Nanobody variants against a bacterial DUF7673 domain-containing protein

The surface this nanobody covers on its target, a bacterial DUF7673 domain-containing protein, is made of helices, neighbouring loops and a short strand near the end of the chain. It mixes aromatic and aliphatic side chains with polar and charged ones.

Target sequence: MEDRVRFALEKLLNVAHGDTGQSRRVGNFLLAWWNAGVHGGFDLTDLADLDREICEDIITIFTFIAREETLSYPNAYKPEIIQIIRRWRPHVEID

Starting nanobody: EVQLVESGGGLVKPGGSLRLSCAASGFTVSNYDMAWFRQAPGKEREFVSAIQSDGLRAYARSVKGRFTISRDNAKNSLYLQMNSLRAEDTAVYYCAAFDRSRGGGSFGHYQYWGQGTLVTVSS

Modelled complex:
Amino acid sequence: MEDRVRFALEKLLNVAHGDTGQSRRVGNFLLAWWNAGVHGGFDLTDLADLDREICEDIITIFTFIAREETLSYPNAYKPEIIQIIRRWRPHVEID
Amino acid sequence: EVQLVESGGGLVKPGGSLRLSCAASGFTVSNYDMAWFRQAPGKEREFVSAIQSDGLRAYARSVKGRFTISRDNAKNSLYLQMNSLRAEDTAVYYCAAFDRSRGGGSFGHYQYWGQGTLVTVSS
């Protein structure tokens, strides 16, 4: 994962750990990438309710995913993703 | 070739128990993120429980405390112990596998699915 993509991801992770409506929407995006089968997809209309800077970071991640020859997952950030699951998917209980 | 074969479904009274099994071939279950999903007639498929390759387990809130996911690496199998069954647990139950280390082309991220086993909870 190149530095530009990693920086965008780390910014999005920071937003998703907050407690705002934007935090929830970014959490939805990251969890759709992580495992949409468990956590659901990302509603594209949520982009209208996100700050421009956040949308640009999401675009960076979409571009990375779309250009990879094999689908890449943010496995190095699993601890952060688990906290996002606990925050934004209370109907999924993690042991 | 990867295969998942579910078994153990059947008819059971409310409050009863069943143990579902999923025999895997073509891969090692401990290397994959494994899950159970279910689908009731006329409803969308829903998440039931998952066990990740590192052993982390997750449950839908509606089944937590009643259902237990486990795996047996020697038998290359996934299990779902279902206790205190309710009428709303009636569904076809599917075993699914997700190789997070490989690029997957499947929507929903689980690349491999079994055929399903029917669980009916009725008095």
């Amino acid at each position: 994962m190149e530095d530009r993509v990693r920086f965008a991801l780390e910014k999005l992770l920071n937003v998703a750990h907050g407690d705002t409506g934007q935090s929830r929407r970014v959490g939805n995006f990251l969890l759709a990438w992580w495992n949409a089968g468990v956590h659901g997809g990302f509603d594209l209309t949520d982009l209208a309710d996100l700050d421009r800077e956040i949308c640009e970071d999401i675009i960076t991640i979409f571009t990375f995913i779309a250009r990879e020859e094999t689908l890449s997952y943010p496995n190095a950030y699993k601890p952060e993703i688990i906290q996002i699951i606990r925050r934004w998917r209370p109907h999924v209980e993690i042991d | 070739e990867v295969q998942l074969v579910e078994s153990g479904g059947g008819l059971v009274k409310p409050g009863g128990s069943l143990r579902l099994s999923c025999a895997a071939s073509g891969f090692t279950v401990s290397n994959y993120d494994m899950a159970w999903f279910r689908q009731a007639p006329g409803k969308e498929r829903e998440f039931v429980s998952a066990i990740q390759s590192d052993g982390l387990r997750a449950y839908a809130r509606s089944v937590k405390g009643r259902f237990t996911i486990s795996r047996d690496n020697a038998k290359n199998s996934l299990y779902l112990q279902m206790n205190s069954l309710r009428a709303e647990d009636t569904a076809v139950y599917y075993c699914a596998a997700f190789d997070r280390s490989r690029g997957g082309g499947s929507f929903g991220h689980y690349q491999y699915w079994g055929q399903g086993t029917l669980v009916t909870v009725s008095s």

Every structure and binding outcome described here is computed rather than measured. Residues are numbered sequentially along each chain, not by an antibody scheme. All substitutions are in the binder, and each variant is made from and compared with the reference, the best design so far.

1. What happens with Arg57His and Gly103Thr? In CDR2, Arg57 forms a salt bridge and a backbone hydrogen bond with target Asp95, while Gly103 in CDR3 grazes target Thr70 and Leu71. The variant scores below the reference. Thr103 rests against Thr70, and His57 keeps the backbone bond but loses the salt bridge, a plausible cost.

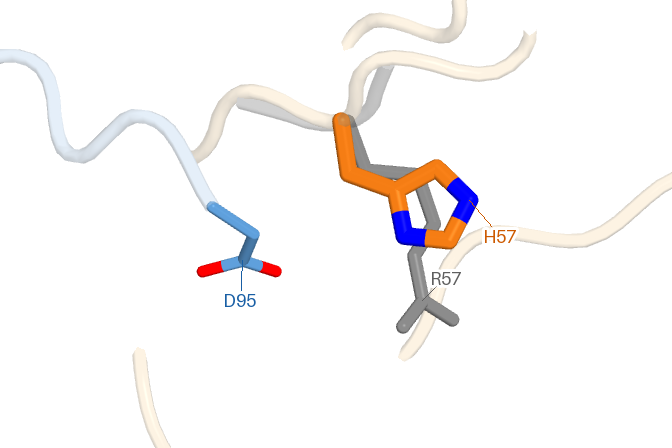
Arg57His beside target Asp95, with the old side chain gray, the new one orange and the target blue. Dashes in these pictures mark polar contacts in a single prediction; the discussion ignores those that don't recur across predictions.

2. How do Phe98Asn and His109Tyr fare in CDR3? Phe98 lies against target Asn35 and Tyr73, and His109 brushes target Asn35, Ala36 and Gly37. Predicted binding is weaker. Asn98 hardly reaches Tyr73 and Tyr109 only skims Gly37, so lost aromatic packing may be part of the reason.

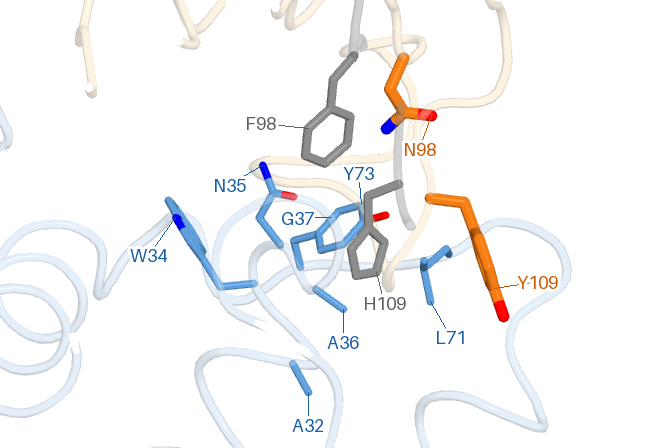
His109Tyr and Phe98Asn near target Asn35, Ala36, Gly37 and Tyr73.

3. What about Gln52Glu with Phe107Trp? Gln52 in CDR2 hydrogen-bonds to target Lys78, and Phe107 in CDR3 has no steady contact. This variant comes out ahead in the prediction and becomes the reference. Glu52 forms a salt bridge with Lys78, and the larger Trp107 reaches the hydrophobic target residues Ile65 and Leu71. Either could account for the gain.

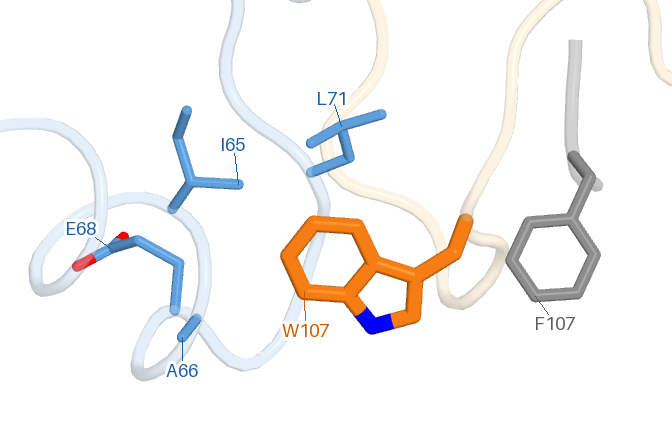
Phe107Trp near target Ile65 and Leu71, with the old binder laid onto the new pose.

4. What follows from Asp54Tyr and Tyr59Asn in CDR2? Asp54 makes a salt bridge with target Lys78, and the backbone of Tyr59 bonds to that of target Glu93. Predicted binding is greatly reduced. The complex cannot be modelled with confidence, so no new contacts can be read, though tyrosine cannot supply the charge that faced Lys78.

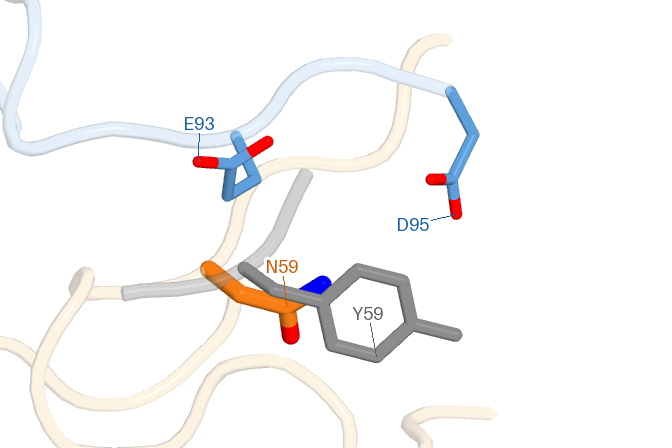
Tyr59Asn with target Glu93 and Asp95.

5. Where do Gly103Pro and His109Phe leave the design? Gly103 has no lasting contact, while His109 now sits against target Asn35 and Ala36 and hydrogen-bonds to the Ala36 backbone. The pair is predicted to be deleterious. Pro103 grazes target Leu71, and Phe109 keeps only the Ala36 packing. A ring without nitrogen cannot replace histidine's hydrogen bond, which may contribute.

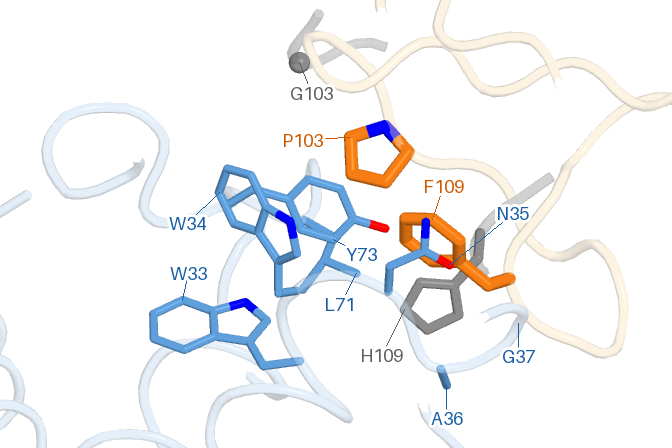
His109Phe and Gly103Pro near target Asn35, Ala36 and Leu71.

6. How does Arg57Glu with His109Trp compare? In this reference Arg57 holds target Asp95 only through the backbone, and His109 contacts target Asn35 and Ala36. The variant comes out behind in the prediction. Glu57 keeps the backbone bond, and Trp109 extends its packing to target Trp33 but loses the hydrogen bond to Ala36. That loss, or placing an acid beside Asp95, could be responsible.

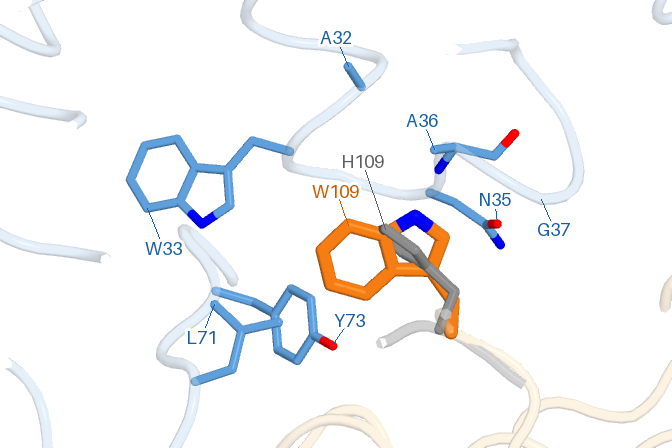
His109Trp near target Trp33, Asn35 and Ala36.

7. What do Phe98Ile and Gly104Thr do? Phe98 leans on target Asn35 and Tyr73, and Gly104, also in CDR3, has no steady partner. Predicted binding is reduced. Ile98 retains Tyr73 but not Asn35, and Thr104 only brushes target Thr70 and Leu71. A branched side chain may cover this patch less well than a flat ring, or the loop may need glycine's flexibility.

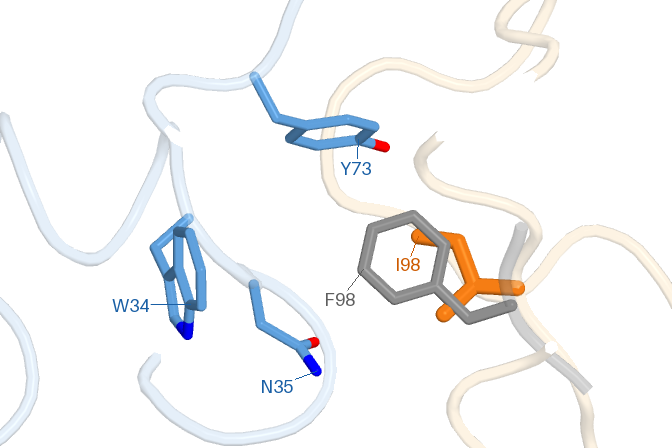
Phe98Ile with target Trp34, Asn35 and Tyr73.

8. And Ala58Leu with Asp99Asn? Ala58 in CDR2 scarcely reaches target Val92, Glu93 and Ile94, and Asp99 in CDR3 skims target Tyr73. Predicted binding is stronger, and both substitutions are carried forward. Leu58 settles against Val92 and Ile94, while Asn99 makes no steady contact. Covering the hydrophobic face of the target strand is a likely explanation, although removing a charge at 99 may also matter.

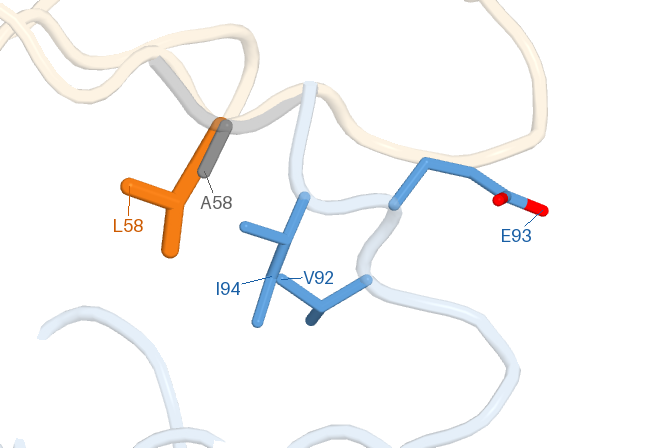
Ala58Leu with target Val92, Glu93 and Ile94.

9. What is the effect of Gly104Thr and Tyr110Phe? Gly104 grazes target Leu71, while Tyr110 in CDR3 hydrogen-bonds to target Asn35 and rests on target Val38. The pair scores below the reference. Thr104 lightly touches target Thr70, and Phe110 keeps Val38 but has no hydroxyl for Asn35. The missing bond is a reasonable suspect, though Gly104Thr is also present in variant 7.

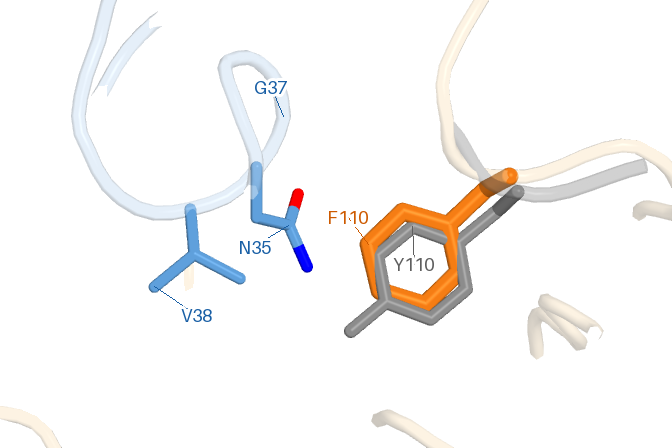
Tyr110Phe with target Asn35, Gly37 and Val38.

10. What if Leu58Ala is combined with His109Tyr? Leu58 covers target Val92 and Ile94, and His109 lies against target Ala36. The variant falls far behind in the prediction. Ala58 hardly meets the strand, and Tyr109 only skims target Ala36 and Gly37. Looser packing at both sites probably explains the drop.

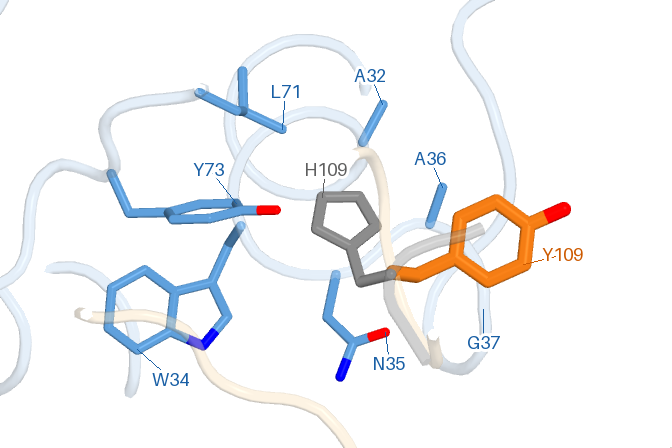
His109Tyr near target Asn35, Ala36 and Gly37.

11. How do Glu52Met and Arg100Lys turn out? Glu52 pairs with target Lys78. Arg100 in CDR3 hydrogen-bonds to the backbone of target Trp34 and lies against target Trp34, Tyr73 and Asn75. Predicted binding is much weaker. Met52 loses the salt bridge, and although Lys100 keeps similar partners, binder Phe98 loses Tyr73 and binder Tyr110 loses target Asn35 and Val38. The cost may therefore include a wider unsettling of CDR3.

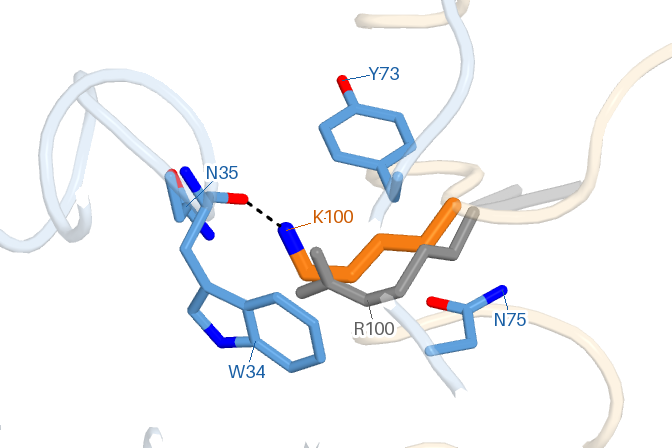
Arg100Lys with target Trp34, Asn35, Tyr73 and Asn75.

12. What comes of Leu58Lys with Gly104Phe? Leu58 sits on target Val92 and Ile94, and Gly104 brushes target Leu71. The combination is predicted to be strongly deleterious. Lys58 still meets both strand residues, and Phe104 grazes target Glu69 and Thr70, so the contacts alone do not explain it. A charge on a hydrophobic patch, or a bulky replacement for glycine, might.

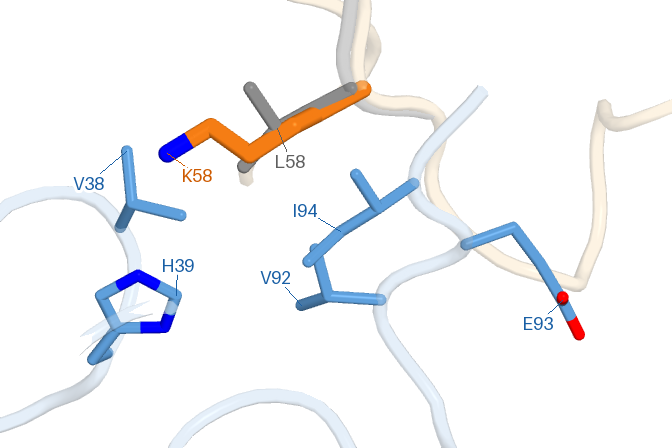
Leu58Lys near target Val38, Val92 and Ile94.

13. Where do Tyr32Phe and Glu52Gln land? Binder Tyr32 in CDR1 has no steady target contact, and Glu52 makes its salt bridge with target Lys78. Predicted binding is improved, making this the new reference. Phe32 likewise has no steady partner, and Gln52 returns to a hydrogen bond with Lys78. Elsewhere, binder Arg57 regains its salt bridge to target Asp95. The local contacts offer no clear cause, but a charge at 52 appears dispensable.

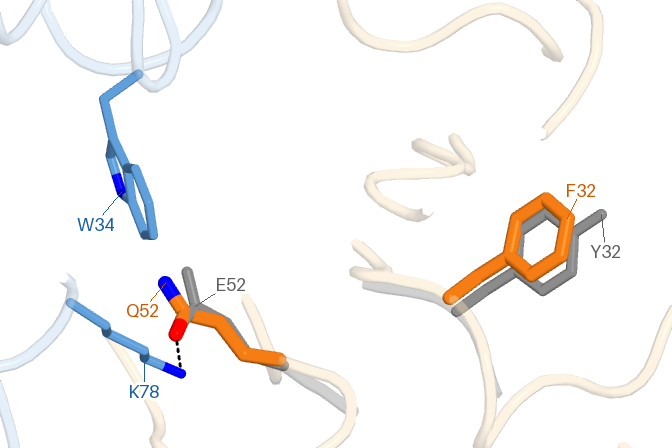
Glu52Gln and Tyr32Phe with target Trp34 and Lys78.

14. What about the conservative pair Tyr59Phe and Arg100Lys? Tyr59 bonds through its backbone to target Glu93 and rests on target Asp95, while Arg100 engages target Trp34, Tyr73 and Asn75. The variant scores far below the reference. Phe59 preserves its contacts, but Lys100 lets go of Asn75, and binder His109 loses a hydrogen bond to target Trp33. This points toward position 100 without isolating it.

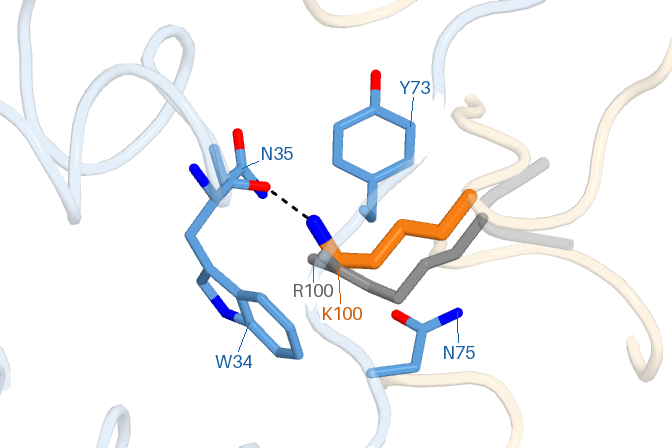
Arg100Lys near target Trp34, Tyr73 and Asn75.

15. How does the design respond to Arg57Ile and His109Arg? Arg57 pairs with target Asp95. His109 now hydrogen-bonds to the target backbone at Trp33 and Ala36 and nestles against target Asn35, Ala36 and Tyr73. Predicted binding is sharply reduced. Ile57 keeps the backbone bond without the salt bridge, and Arg109 merely grazes Ala36 and target Gly37. A long, charged side chain probably fits poorly where the compact ring sits.

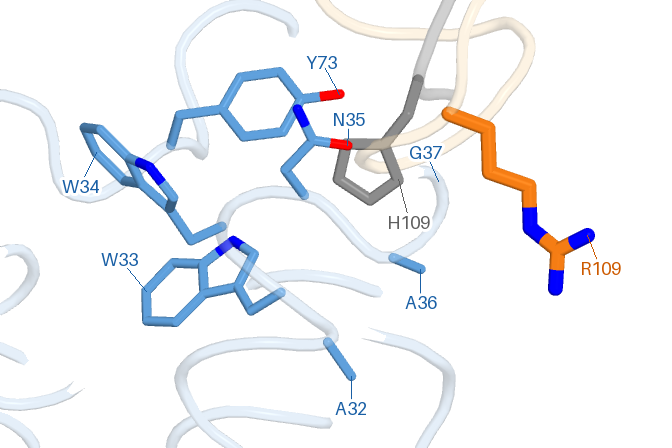
His109Arg near target Trp33, Asn35, Ala36 and Tyr73.

16. What happens when Arg57Leu accompanies Tyr59Arg? Arg57 makes the salt bridge to target Asp95, and Tyr59 touches that residue while bonding to the backbone of target Glu93. Predicted binding is essentially unchanged, and the reference stays. Both backbone bonds persist, Arg59 takes over the salt bridge to Asp95, and binder Lys64 switches its own from Asp95 to Glu93. The positive charge seems able to move between nearby positions.

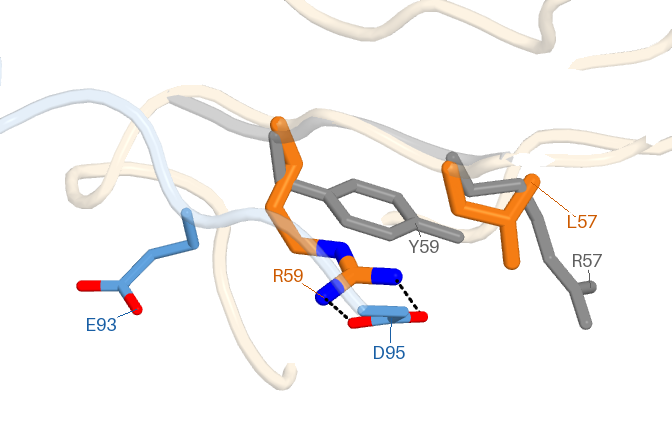
Tyr59Arg and Arg57Leu with target Glu93 and Asp95.

17. What do Arg100Lys and Tyr110Phe give together? Arg100 contacts target Trp34, Tyr73 and Asn75. Tyr110 hydrogen-bonds to target Asn35 and lies across target Asn35, Gly37 and Val38. The pair comes out far behind in the prediction. Lys100 keeps only the Trp34 backbone bond and Tyr73 packing, and Phe110 only Val38. Every variant with Lys100 drops steeply, suggesting that arginine's broad, flat end matters beyond its charge.

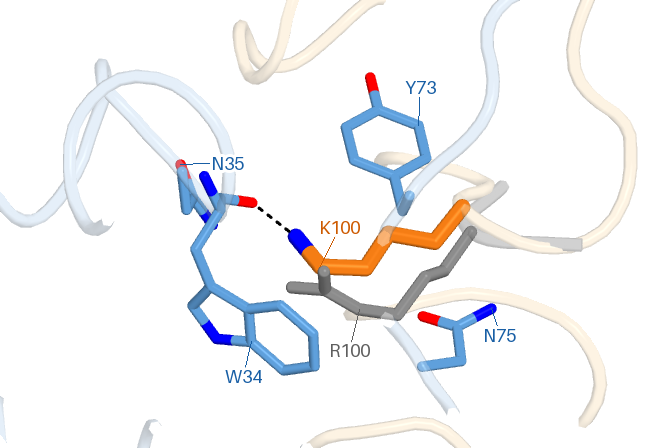
Arg100Lys beside target Trp34, Asn35, Tyr73 and Asn75.

18. How about Arg57Tyr with Phe98Trp? Arg57 is paired with target Asp95, and Phe98 rests on target Asn35 and Tyr73. Weaker binding is predicted. Trp98 keeps the same partners, but Tyr57 retains only the backbone bond, and hydrogen bonds from binder Gln52 to target Lys78 and binder Gly108 to Tyr73 disappear. The unreplaced charge or the larger ring at 98 could be the cause.

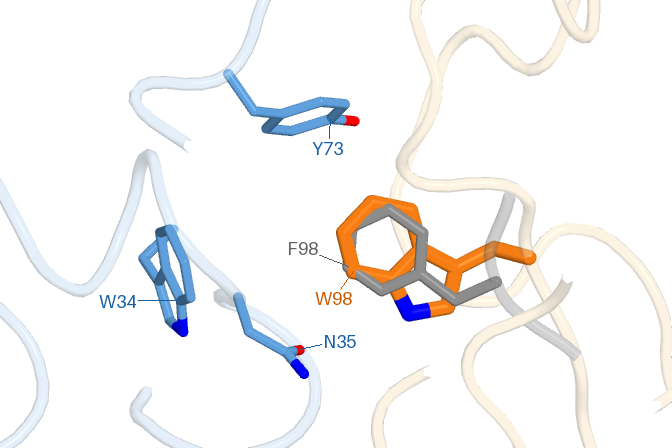
Phe98Trp with target Trp34, Asn35 and Tyr73.

19. What results from Asp54Ala and Tyr59His? Asp54 forms a salt bridge with target Lys78, and Tyr59 contacts target Glu93 and Asp95. This variant scores far below the reference. Ala54 hardly reaches Lys78, while His59 keeps its backbone bond and shifts its packing to Glu93. Losing the salt bridge is a likely cause, in keeping with variant 4, although both variants also alter position 59.

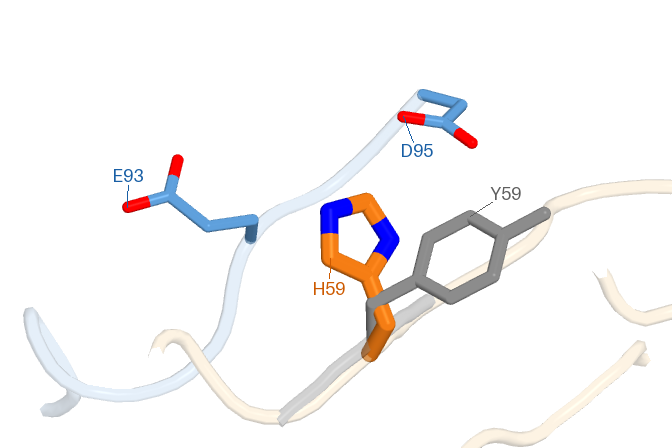
Tyr59His with target Glu93 and Asp95.

The best design overall is variant 13, which carries Tyr32Phe, Ala58Leu, Asp99Asn and Phe107Trp, with position 52 back at glutamine. It scores far above the starting nanobody, and its interface is predicted with confidence.

Final nanobody: EVQLVESGGGLVKPGGSLRLSCAASGFTVSNFDMAWFRQAPGKEREFVSAIQSDGLRLYARSVKGRFTISRDNAKNSLYLQMNSLRAEDTAVYYCAAFNRSRGGGSWGHYQYWGQGTLVTVSS

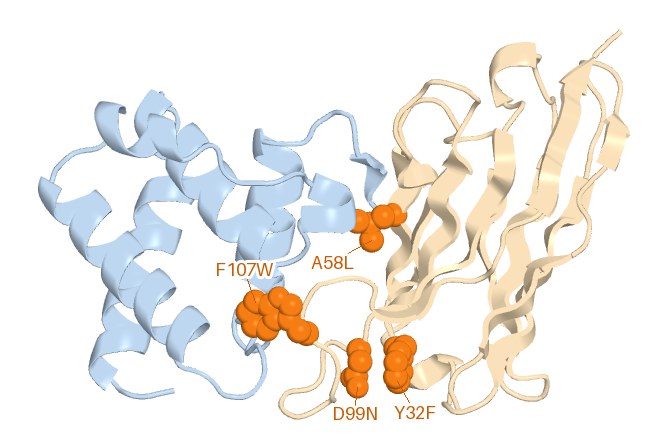
The final complex, with the target pale blue, the binder pale orange and side chains that differ from the start as orange spheres.

So what does this target want from a binder? Along its terminal strand, the predictions favor backbone pairing from binder positions 57, 59 and 61, leucine at 58 against target Val92, and a positive charge near target Asp95, supplied about equally well from 57 or 59. Facing target Lys78, they favor aspartate at 54 and a polar partner such as glutamine at 52.

In CDR3, the predictions favor Phe98, Arg100, His109 and Tyr110, which combine flat packing surfaces with hydrogen bonds around target Trp33 to Val38, Tyr73 and Asn75. Tryptophan at 107 adds packing on target Leu71.

Because substitutions come in pairs, individual preferences remain inferences. With that caution, the predictions favor avoiding lysine at 100, alanine or lysine at 58, larger replacements for His109, and loss of the Asp54 charge or the Tyr110 hydroxyl. They also favor leaving the binder's glycines at 103 and 104 in place.